The starting design was a 69-residue minibinder with two helices, and it had no reliably predicted position on its target, a YciI family protein from Actinomycetes (possibly just one domain of it). All structures and binding outcomes here came from a prediction model, not from measurement.

Target: MRYLILLKSDGDFGMPPTELFTAIGELGAEAVAAGVFVETGGLAPLDGSTLVTLAGGEITVSSEFEQSPAETVAAYTIYDVESVEEVVAWTERFFEVHRKHWPVWSGKAEIRQIFNGM

Starting binder: NRIREFLDELVEILVTFVRRIFLRRRRKREADGDGGDEEDEEDVEKVIRAAANAFTYFQMYLQAFFSKQ

Co-folded model of the target and the binder:
Amino acid sequence: MRYLILLKSDGDFGMPPTELFTAIGELGAEAVAAGVFVETGGLAPLDGSTLVTLAGGEITVSSEFEQSPAETVAAYTIYDVESVEEVVAWTERFFEVHRKHWPVWSGKAEIRQIFNGM
Amino acid sequence: NRIREFLDELVEILVTFVRRIFLRRRRKREADGDGGDEEDEEDVEKVIRAAANAFTYFQMYLQAFFSKQ
């Protein structure tokens, strides 16, 4: 089963520590070795991004968003696991790495199943 | 200058990280007693994917930091 993990974070946390890079990399290597890692990507901020809308037969293109910064997705990850509990456990470890190496950091992970991954 | 020095340190850290993952996977493979050219290509692919994953988050965090300055 494939899950989309949407990382949300907004705040001024300073420069990321280099120990965080190493710890995230080691955790990622474990996920790859376990065969669960599919892909990850960073997303540009909404400022400078594009919204295309179809409503009432009309197609509009805008750079204006009503989404709050705290709910804006900064990165996505796709895991292929046997249960939602597995992806939750990987996400808990990801946050434990931040808590250990970058304790001022805070964020949220929205975890959603990808139906077409069946 | 300070930006260049910082970037040089990141490159060195990235290279060291990739080497450490590659060496760990080689030791695990040797302990399991497997071999073959296809396994070597798969190991390189896994190391590249792990490094790309780490680099994605670090790049995102750096972009967030610089955008708030």

The first variant, Phe17→Tyr/Met60→His, was level with the start by the score, so neither replacement was kept. Tyr17, on the first helix, hydrogen-bonded to the backbone of the target's Gly25. His60, on the second, did the same with the target's Leu43 and lay against its Pro45 and Ala74.

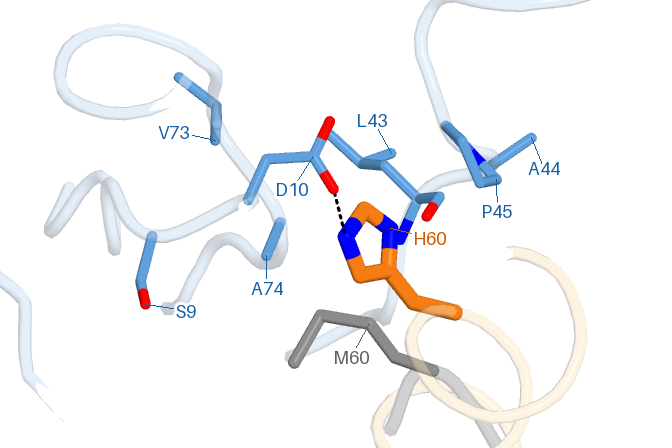
Met60→His near target Leu43, Pro45 and Ala74, with the old side chain gray, the new one orange and target residues blue. Here and below, any dashes link polar atoms that lie close in one sampled model; the description keeps to bonds found in a majority of the models.

Leu14→Met, in the first helix, left predicted binding unchanged. With either side chain the model could not place the binder confidently, so there were no contacts to interpret.

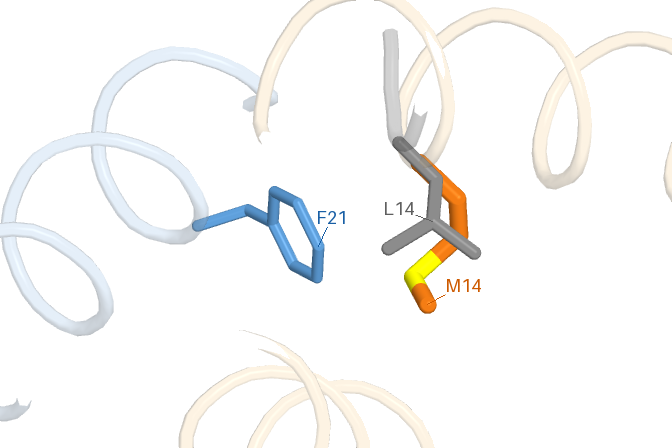
Leu14→Met beside target Phe21.

Met60→His alone outperformed the start in silico and became the running best. His60 again hydrogen-bonded to the backbone of the target's Leu43 while resting against its Pro45 and Ala74. A flat ring with polar nitrogens can do both jobs, which probably helped fix the pose. By comparison with the first variant, Tyr17 seemed to have cancelled this benefit.

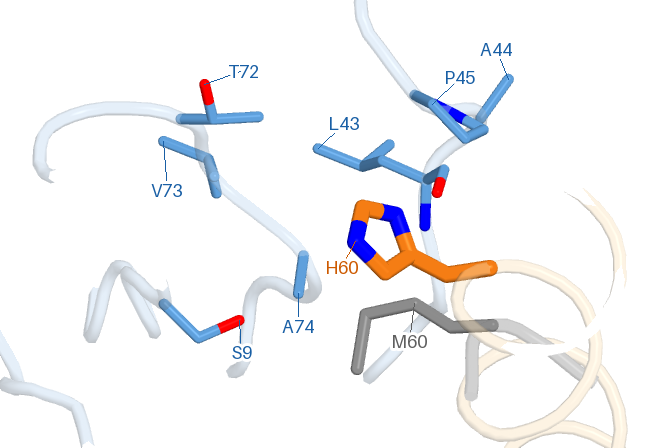
Met60→His among target Leu43, Ala44, Pro45 and Ala74.

With Asn53→Gly, predicted binding was stronger, and the replacement was carried forward. Asn53, on the second helix, had contacted the target's strand at Thr40 and Gly41, hydrogen-bonding to the Thr40 backbone. Glycine only grazed that stretch. Lost contacts do not explain a gain, but removing the side chain may have let the helix sit more comfortably against the strand.

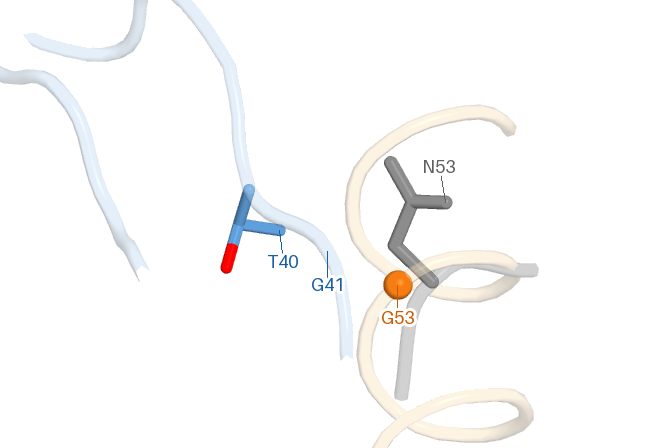
Asn53→Gly facing target Thr40 and Gly41.

Leu14→Met, tried on this new background, made no difference by the score. Methionine reached the target's Phe21 more fully than leucine had, and the binder's Phe17 picked up the target's Ala29, but the extra contact earned nothing.

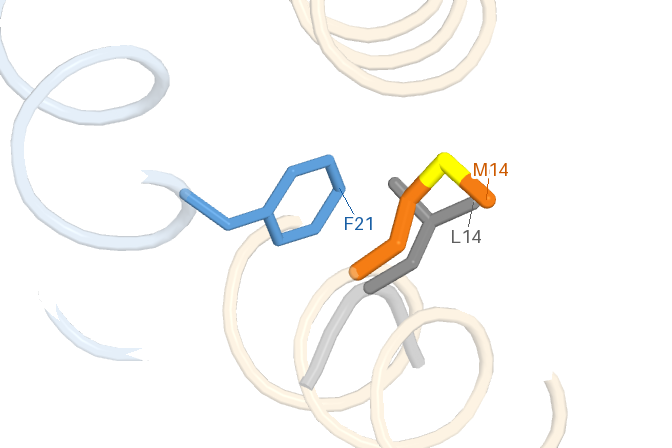
Leu14→Met next to target Phe21.

Leu10→Ile tied with the running best in silico and was set aside. Leucine had leaned on the target's Phe21 from the first helix, and isoleucine added its Thr18. The two isomers apparently covered this patch equally well.

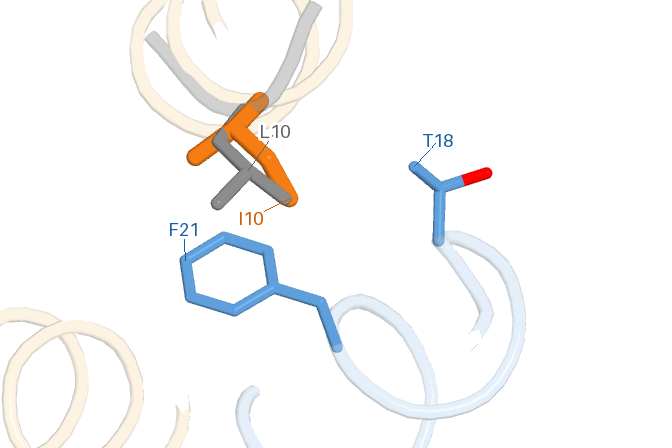
Leu10→Ile with target Thr18 and Phe21.

Phe6→Tyr/Ala50→Val was superior by the score and became the running best. On the first helix, Tyr6 kept the ring's contacts with the target's Met15, Pro16 and Thr18 and added a hydrogen bond to the Pro16 backbone. On the second, Val50 met the target's Gly28 and Phe37 as alanine had, with more nonpolar bulk. The binder's His60 also settled against the target's Leu43, while contacts with its Ile24, Glu26 and Trp105 were lost. Either the hydroxyl or a snugger fit could have helped, and neither replacement was tested alone.

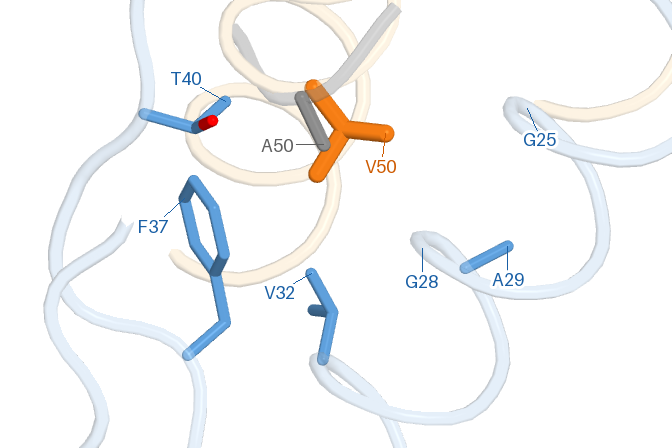
Ala50→Val near target Gly28, Val32 and Phe37.

Leu14→Ala was about as likely to bind as the running best, by the model. Even alanine touched the target's Phe21. Elsewhere, a salt bridge formed between binder Arg20 and target Glu26, and one between binder Lys68 and target Asp12 disappeared. Leucine stayed, although size seemed to matter little here.

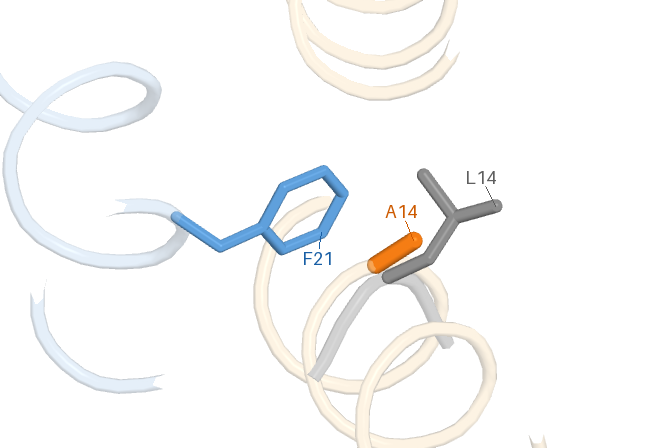
Leu14→Ala opposite target Phe21.

Predicted binding held steady with Asp43→Gln. Both side chains lay against the target's Val32 from the second helix, suggesting that the negative charge was unimportant at this nonpolar contact.

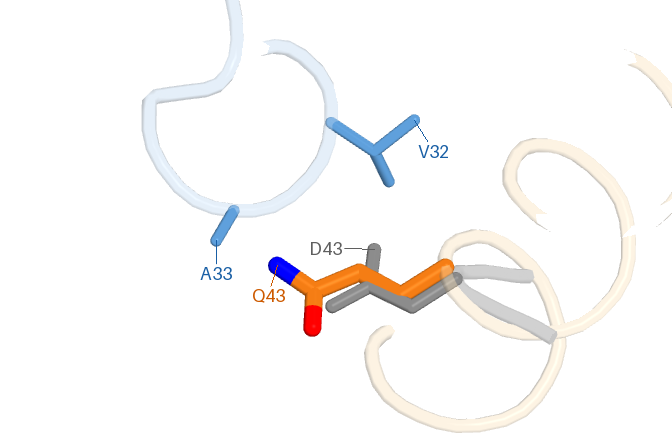
Asp43→Gln beside target Val32 and Ala33.

Glu9→Gln/Phe65→Tyr came out even by the score and was not kept. Gln9 preserved glutamate's hydrogen bond to the target's Thr18, as an amide can. Tyr65 covered the target's loop at Gly14 and Met15 just as phenylalanine had, and its hydroxyl found no partner.

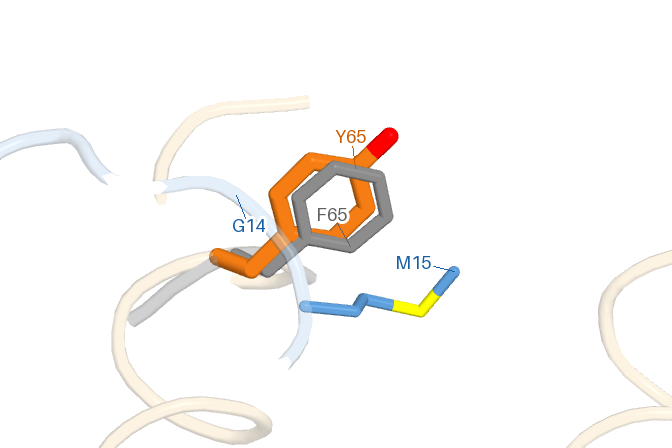
Phe65→Tyr against target Gly14 and Met15.

Glu5→Ala had no appreciable effect in silico. Neither residue made lasting contact with the target from this spot early in the first helix, so there was little to gain or lose.

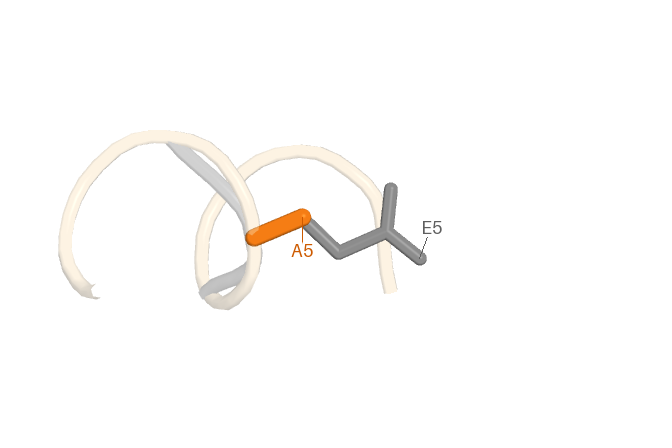
Glu5→Ala, with no target residue close enough to be drawn.

For Lys46→Glu/Ala54→Pro, both in the second helix, predicted binding was weaker, and the pair was dropped. Glu46 still touched the target's Val32 but no longer reached its Phe37. Pro54 kept alanine's contact with the target's Phe21 and added its Ile24. Nearby, the binder's Asp43 and Val47 came away from the target's Val32, though Val50 gained it. Proline lacks the backbone NH that a helix needs and may have distorted this one, but the charge reversal could also have been responsible.

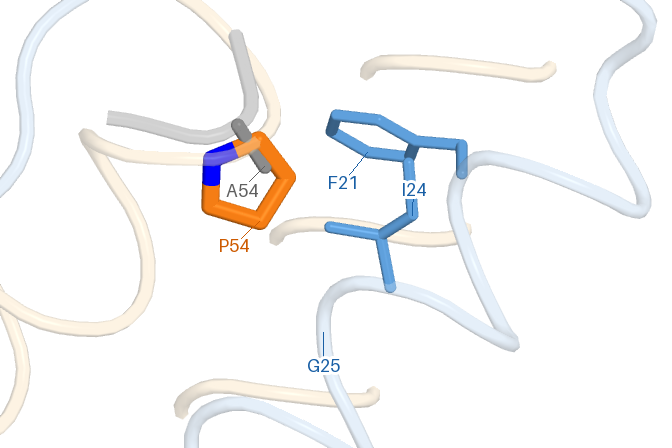
Ala54→Pro near target Phe21, Ile24 and Gly25.

Phe58→Met matched the running best by the score without displacing it. The ring had spanned the target's Pro16, Pro17, Leu20 and Phe21, whereas methionine retained only Pro16 and Phe21. The binder's Tyr61 meanwhile gained contact with the target's Trp105. A flexible hydrophobic side chain appeared to be enough at position 58.

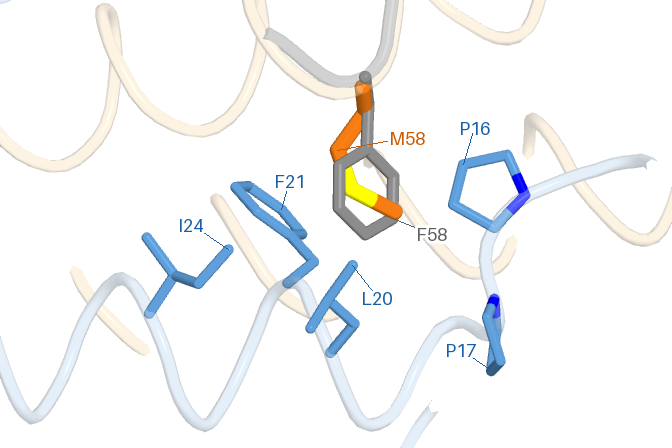
Phe58→Met among target Pro16, Pro17, Leu20 and Phe21.

By the model, Tyr61→Trp was neither more nor less likely to bind. Tyrosine had hydrogen-bonded to the target's Ser9 and Trp105 while nestling against its Phe13, Pro16 and Trp102. Tryptophan gave up those bonds but covered more surface, extending to the target's Asp10 and Ala74. The binder's Lys68 also lost its salt bridge. The changes may have balanced out, and tyrosine stayed.

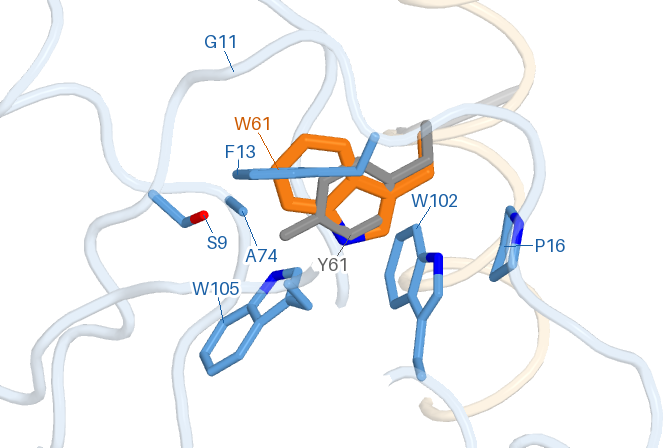
Tyr61→Trp surrounded by target Ser9, Phe13, Pro16, Trp102 and Trp105.

His60→Val underperformed in silico by a wide margin. Valine touched the target's Gly42 and Ala74, but lost the backbone hydrogen bond and the contacts with its Leu43 and Pro45. Further along the helix, binder residues 43, 46 and 47 lost contacts too, and a new hydrogen bond from binder Tyr57 to target Thr77 did not compensate. A short side chain with no polar atoms probably could not anchor this end of the helix.

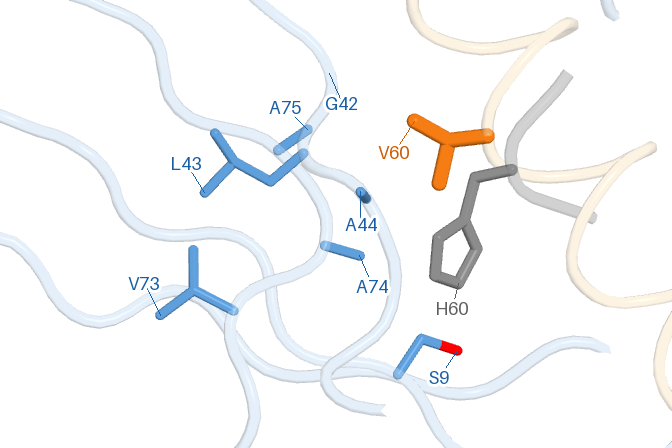
His60→Val near target Gly42, Leu43 and Ala74.

Tyr6→Phe/His60→Asn was far inferior by the score. Phe6 kept its nonpolar contacts but could not hydrogen-bond to the target's Pro16. Asn60 kept the bond to the backbone of the target's Leu43 but lost histidine's snug fit against Leu43, Pro45 and Ala74. The binder's Leu62 also left the target's Met15. The loss could not be assigned to either replacement, though it was consistent with position 60 needing a ring as well as a hydrogen bond.

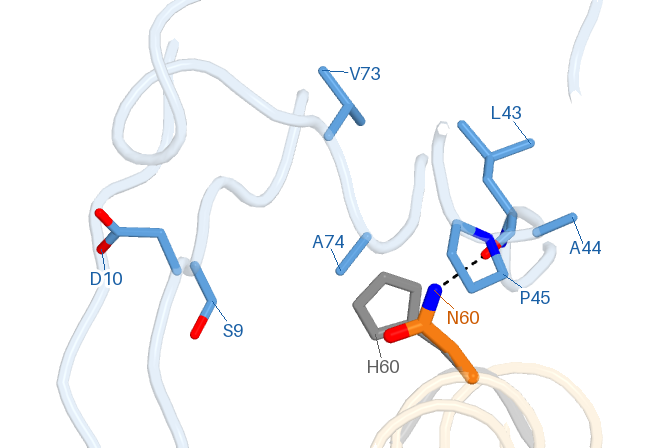
His60→Asn near target Leu43, Pro45 and Ala74.

The best design overall therefore carried Phe6→Tyr/Ala50→Val/Asn53→Gly/Met60→His. Its predicted binding was far stronger than that of the start, and its interface was modelled with confidence.

Final binder: NRIREYLDELVEILVTFVRRIFLRRRRKREADGDGGDEEDEEDVEKVIRVAAGAFTYFQHYLQAFFSKQ

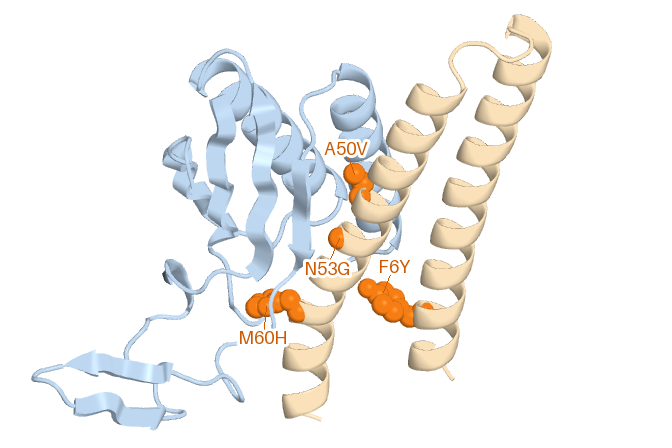
The final complex, with the target pale blue, the binder pale orange and side chains that differ from the start as orange spheres.

For this target, the predictions favored a largely hydrophobic helical face with hydrogen bonds to exposed backbone. The clearest preferences were histidine at binder position 60, bonding to the target's Leu43 and fitting against its Pro45 and Ala74, and glycine at 53, facing its strand. Tyr6 and Val50 were favored as a pair.

The second helix carried most of the modelled interface. Its Tyr57, never replaced, sat among the target's Leu7, Ile24, Ala75 and Phe94 and hydrogen-bonded to its His98. Binder Arg49 and Thr56, also untested, bonded to the backbone of target Val38 and Gly42. Position 61 accepted either large aromatic tried, while hydrophobic residues at binder positions 10, 13, 54, 55 and 58 surrounded the target's Phe21. Positions 5, 9, 14, 43 and 65 tolerated the replacements tried without gaining from them.

The predictions argued against valine at 60, Asn60 combined with Phe6, Pro54 combined with Glu46, and probably tyrosine at 17. They favored keeping the second helix regular and choosing side chains that fit closely while also pairing with the target's backbone.